Designing a minibinder for the RUFY3 RUN domain

A phenylalanine lies among the nonpolar side chains of a helical surface on our target, the RUN domain of human RUFY3. A 92-residue minibinder meets this surface with its second and third helices. All structures here are computer-generated, and their effects on binding are predicted rather than measured.

Target sequence: DSDYAPLQQFFVVMEHCLKHGLKAKKTFLGQNKSFWGPLELVEKLVPEAAEITASVKDLPGLKTPVGRGRAWLRLALMQKKLSEYMKALINKKELLSEFYEPNALMMEEEGAIIAGLLVGLNVIDANFCMKGE

Starting binder: NRVVERGRRTLQAIMADRDTSYAVLRRRIKRIIIALVREIAKLIRQIKEVEARLGSAADGRRLRRLFIQLIEALLIVLFGLLEDKRLDLLSQ

Here is the predicted structure of the unmutated complex.
């Protein structure tokens, strides 16, 4: 439905913002660049986030890091916590530097701009937009 | 929303432009971002005003339109920030 398109595009672009400047990490199966890593850390910064993180880990159809990251973002938005969680993450540059190169979008001033703008999404009823007309 | 539409068209033109210096393109992106951040603040105020009096189908339809405009404005800002980083790398 056309009413869902802008919100879905927002999640796609937000994923790209979170992927920007991620360090390559070689795994048993090859290089794996995943934005789930930083999102999983949020619970260590804001304990409330543990419920979302546990939920996405427990979902039987979500075994990949990308799938978990996508679900995490949607749950955080629906709970109106996405801005709070992003601000917490952005404010801990020492932890972020384990995942991101120094020039990553999330490591620079632009990350703070994004986190601040996400406050505006708290006024949106995501169920209202997602249900469409 | 004319501000959001103008921002989208201008950003699309910047992304397709191969003749203008990276520095000029980055300045144009920053101006778009500033304008849209102001529009986002305006949209948030308008949403709160409508929510405070919501009690008709017309108010519900207006609220949905404002949500979509807010999401679209934010989307353009995110694209702009990503394009600015791309141009920064290309200019080095």

That phenylalanine is target Phe10. Every change is made in the binder's parent sequence, meaning the best design so far.

1. Problem: What do alanine in place of Ile68 and isoleucine in place of Phe79 do to the interaction? Solution: They are predicted to tighten it greatly, and this design becomes the parent sequence. On helix 3, position 68 still only grazes the target, position 79 still rests against target Val13, and binder Leu82 gains target His20. These modest shifts do not explain so large a gain.

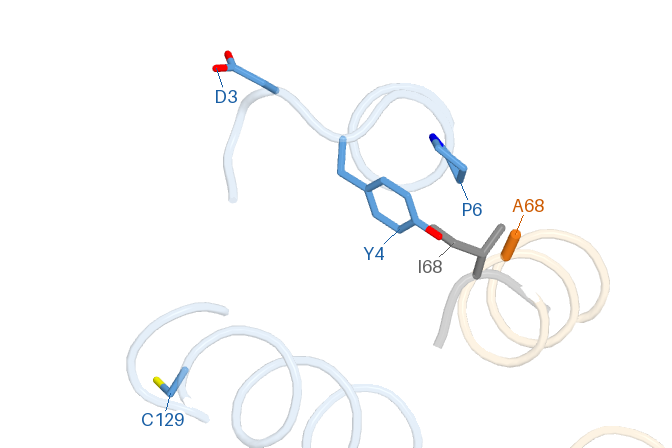
Alanine (new, orange) in place of Ile68 (old, gray), with target Asp3, Tyr4 and Pro6 (blue). These views use one predicted model apiece and draw its polar contacts as dashes; some don't hold up in repeat predictions, and the text doesn't count them.

2. Problem: If the parent sequence acquires valine in place of Ile44 and lysine in place of Asp88, which way does binding move? Solution: Probably nowhere; predicted binding stays flat, and the parent stands. The shorter Val44, on helix 2, still covers target Gly120. Position 88, previously without a steady partner, only brushes target Glu108 despite their now opposite charges.

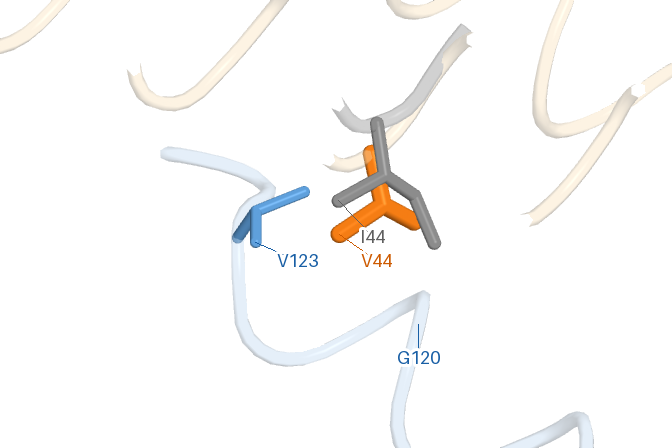
Valine in place of Ile44, with target Gly120 and Val123.

3. Problem: How do leucine in place of Ile47 and tryptophan in place of Ile71 look for binding? Solution: Poor; predicted binding deteriorates sharply, and both are dropped. Position 47 keeps target Val123. Trp71 retains target Pro6, Leu7 and Ile124, adds target Phe10, Leu121 and Phe128, and hydrogen-bonds to that proline's backbone. However, binder Val37, Ile44 and Leu82 lose contacts, suggesting that the bulky ring may unseat its own helices.

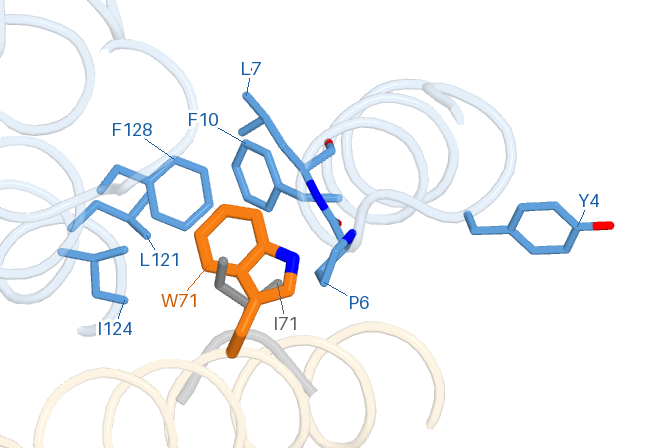
Tryptophan in place of Ile71, with target Pro6, Phe10, Ile124 and Phe128.

4. Problem: What do arginine in place of Val37 and lysine in place of Glu51 do to the interaction? Solution: They tighten it slightly in the prediction, and both helix 2 changes are kept. Position 37 trades target Leu117 for Ile113. Where Glu51 skimmed target Val123, Lys51 hydrogen-bonds to its backbone, and binder Lys48 also settles against it. Repulsion from nearby target Lys80 may limit the benefit.

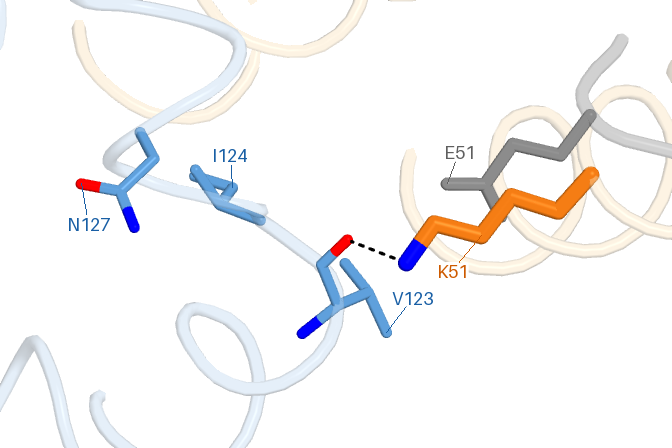
Lysine in place of Glu51, with target Val123, Ile124 and Asn127.

5. Problem: With valine in place of Ile44, glutamine in place of Phe67 and glutamate in place of Ile79, where does binding go? Solution: It is expected to stay level, so none is kept. Position 67 holds target Ile124 but exchanges target Phe128 and Cys129 for a hydrogen bond to the backbone of target Asp125. Val44 adds target Val123, and Glu79 keeps target Val13. Gains and losses may cancel.

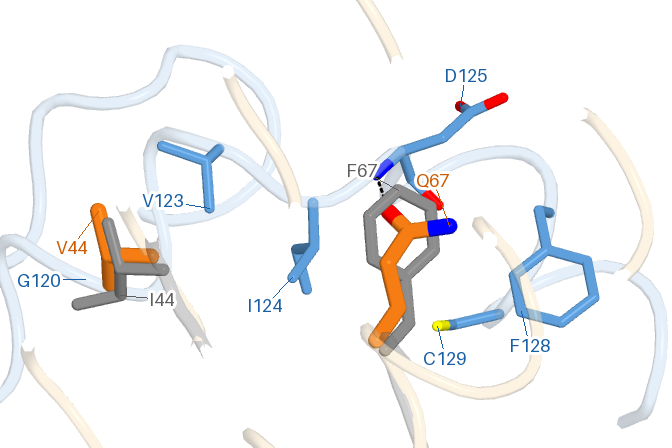
Glutamine in place of Phe67 and valine in place of Ile44, with target Val123, Ile124 and Asp125.

6. Problem: How do tyrosine in place of Lys51 and asparagine in place of Lys85 look? Solution: Poor; computed binding falls steeply, and the parent stands. Tyr51 keeps the backbone bond to target Val123. Lys85 lay against target His20 and Leu105, bonded to the backbone of target Asn103 and formed a salt bridge with target Glu108; Asn85 only hydrogen-bonds to the histidine. Shorter reach at 85 may matter, but the tyrosine could share responsibility.

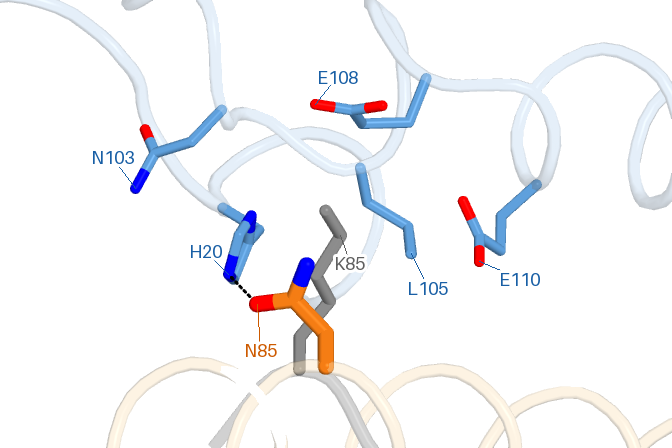
Asparagine in place of Lys85, with target His20, Asn103, Leu105 and Glu108.

7. Problem: What do phenylalanine in place of Leu78, histidine in place of Leu81 and threonine in place of Leu82 do to the interaction? Solution: They are predicted to loosen it greatly and are discarded. These helix 3 leucines covered a largely nonpolar stretch including target Phe10, Cys17, Leu105 and Ile114. Added bulk or polarity may spoil that fit, but this design cannot be placed reliably, so its contacts are unknown.

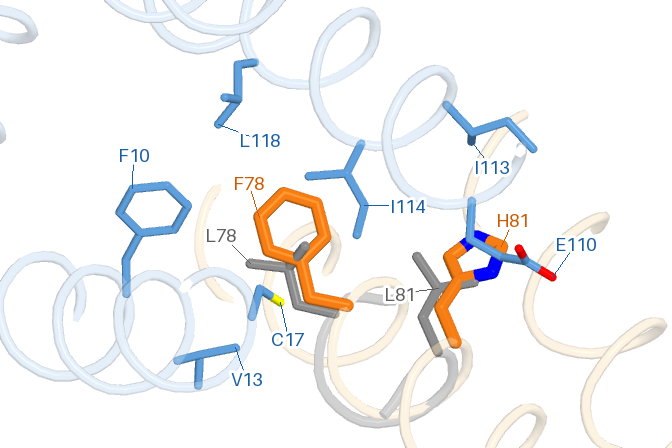
Phenylalanine in place of Leu78 and histidine in place of Leu81, with target Phe10, Cys17 and Ile114.

8. Problem: Given histidine in place of Gly60 and lysine in place of Arg64, which way does binding move? Solution: Probably nowhere; the prediction is flat, and neither is kept. Position 60 loses its faint touch on target Phe128. Lys64 preserves the positive charge and its own contact with that ring, which may explain the tolerance, and adds a backbone hydrogen bond with target Tyr4.

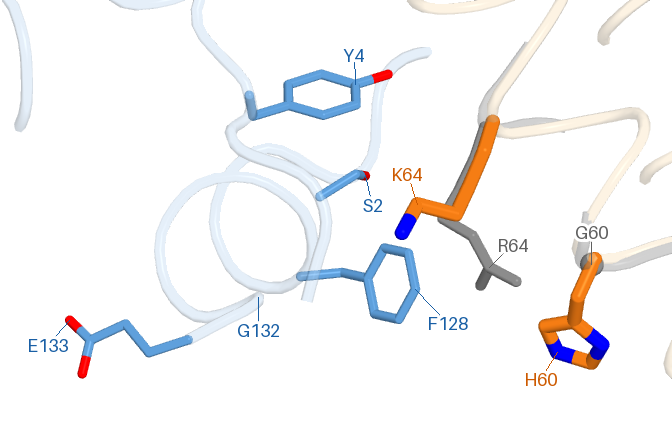
Lysine in place of Arg64 and histidine in place of Gly60, with target Tyr4 and Phe128.

9. Problem: How do valine in place of Ile44, isoleucine in place of Leu74 and threonine in place of Leu75 look? Solution: Promising: predicted binding improves, and all three enter the parent sequence. Val44 keeps target Gly120, and Ile74 keeps target Phe10, Leu117 and Leu121. Thr75 releases target Gln9 while holding Phe10 and Val13. Elsewhere, binder Leu78 reaches target Met14, and binder Lys51 forms a salt bridge with target Asp125. Together, the beta-branched side chains may seat the helices better.

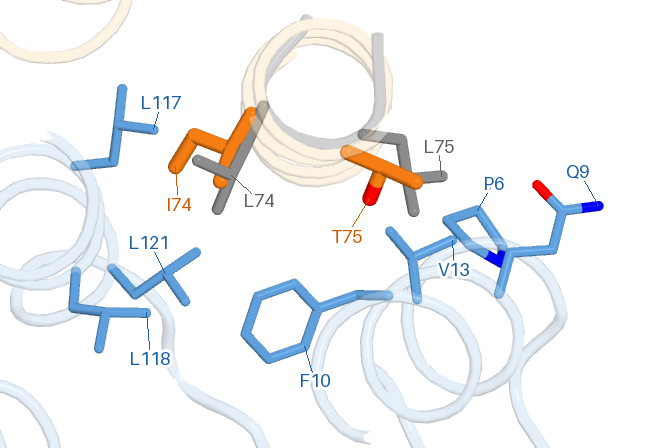
Isoleucine in place of Leu74 and threonine in place of Leu75, with target Phe10, Val13 and Leu117.

10. Problem: What do glutamine in place of Arg64 and histidine in place of Leu82 do to the interaction? Solution: Nothing notable; the modelled interaction holds, and the parent stays. Gln64 rests on target Phe128, which the arginine only grazed. His82 loses target Cys17 but retains target His16, His20 and Leu105, so its ring may do much of the leucine's work.

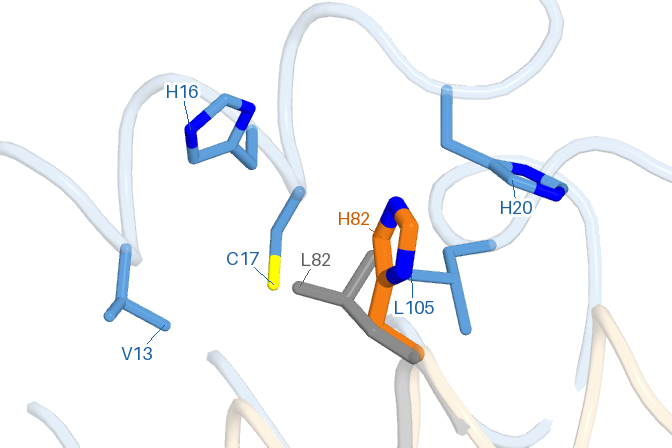
Histidine in place of Leu82, with target His16, Cys17, His20 and Leu105.

11. Problem: If the parent sequence takes glutamine in place of Phe67 and methionine in place of Ala68, where does binding go? Solution: It is predicted to stay level, and neither is carried forward. Gln67 keeps target Ile124 and Cys129 and bonds to the backbone of target Val123. Met68 leans on target Tyr4, which alanine hardly reached. Contacts lost by binder Leu70 and Leu78 may offset these additions.

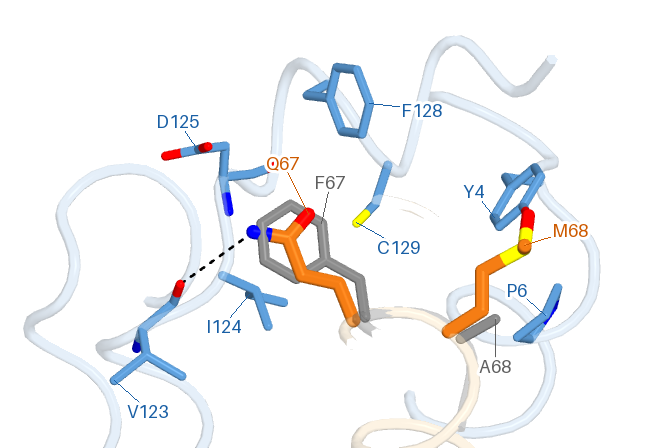
Glutamine in place of Phe67 and methionine in place of Ala68, with target Tyr4, Val123 and Ile124.

12. Problem: How do valine in place of Ile79, histidine in place of Asp84 and glutamine in place of Lys85 look? Solution: Unremarkable, with predicted binding and the parent unchanged. Val79 keeps target Val13, and His84 removes a negative charge beside target Glu110. Gln85 loses the lysine's hydrogen bond and salt bridge but still lies against target His20 and Leu105. Perhaps that packing suffices, or the relieved repulsion compensates.

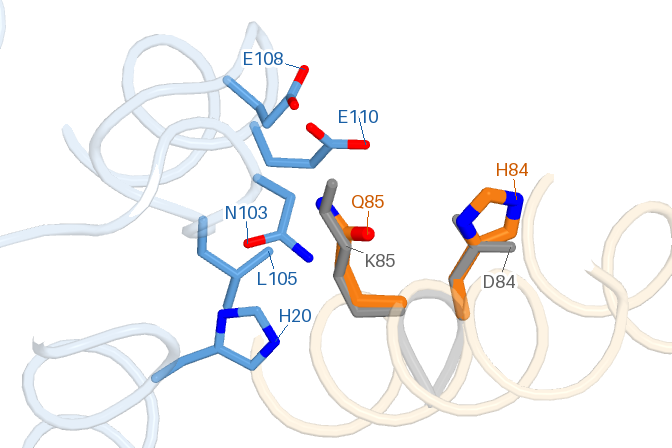
Glutamine in place of Lys85 and histidine in place of Asp84, with target His20, Leu105 and Glu110.

13. Problem: What do glutamine in place of Phe67 and proline in place of Leu82 do to the interaction? Solution: Little; it is computed to hold, and the parent remains. Gln67 keeps target Ile124 and bonds to the backbone of target Asp125. Pro82 retains target His16, Cys17 and Leu105 but loses His20. Proline usually strains a helix, and the contacts do not explain why no cost appears.

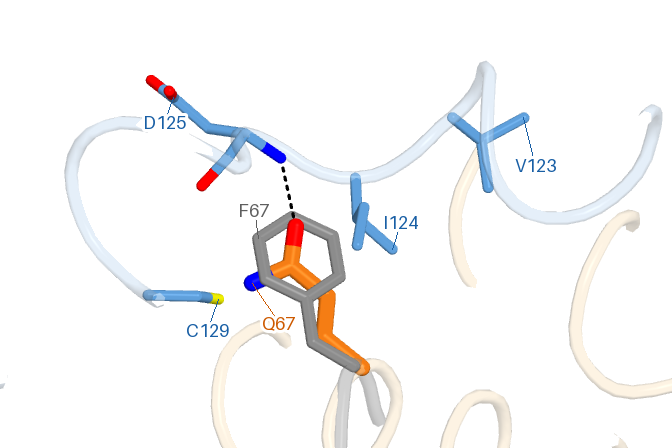
Glutamine in place of Phe67, with target Ile124 and Asp125.

14. Problem: With proline in place of Arg64 and glutamine in place of Phe67, which way does binding move? Solution: Probably nowhere; predicted binding is flat, and neither is adopted. Pro64 meets target Phe128 and Glu133, whereas arginine made only glancing contacts. Gln67 keeps target Ile124 and Cys129, and its backbone bond to target Asp125 may balance the salt bridge that binder Lys51 loses.

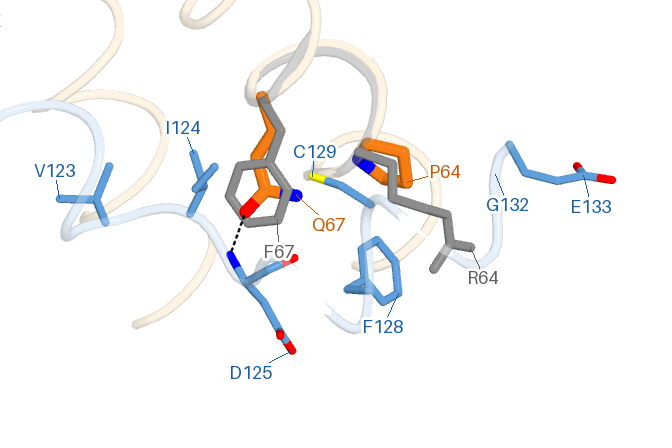
Glutamine in place of Phe67 and proline in place of Arg64, with target Asp125, Phe128 and Glu133.

Design 9 is the best overall, predicted to bind far better than the start. It carries Arg37, Val44, Lys51, Ala68, Ile74, Thr75 and Ile79.

Final binder: NRVVERGRRTLQAIMADRDTSYAVLRRRIKRIIIALRREIAKLVRQIKEVKARLGSAADGRRLRRLFAQLIEAITIVLIGLLEDKRLDLLSQ

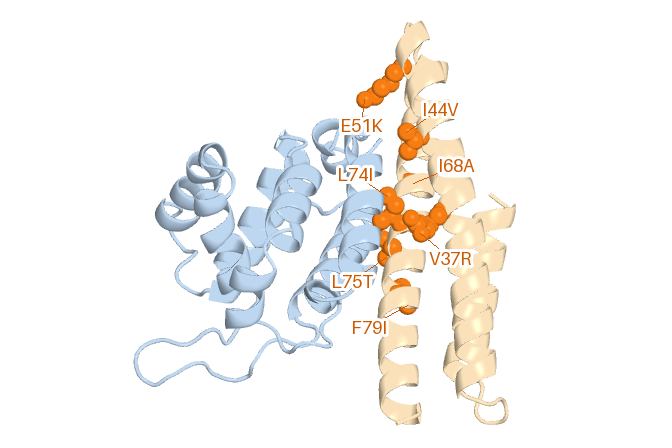
The final complex, with the target pale blue, the binder pale orange and side chains that differ from the start as orange spheres.

What, then, does this target want? The predictions favor an aliphatic face on binder helix 3, with Ile71, Ile74, Leu78 and Leu81 covering the surface around target Phe10, Ile114, Leu117 and Ile124, and a compact threonine at 75. At the edges, they favor binder Lys51 near target Val123 and Asp125, and a side chain at 85 long enough to reach target Leu105. Binder positions 64, 67, 68, 79 and 82 accept some variety. The predictions disfavor the starting pair of Ile68 and Phe79, tryptophan at 71 with leucine at 47, asparagine at 85 with tyrosine at 51, and bulky or polar replacements at 78, 81 and 82 together. Because every design combines changes, these preferences belong to the combinations.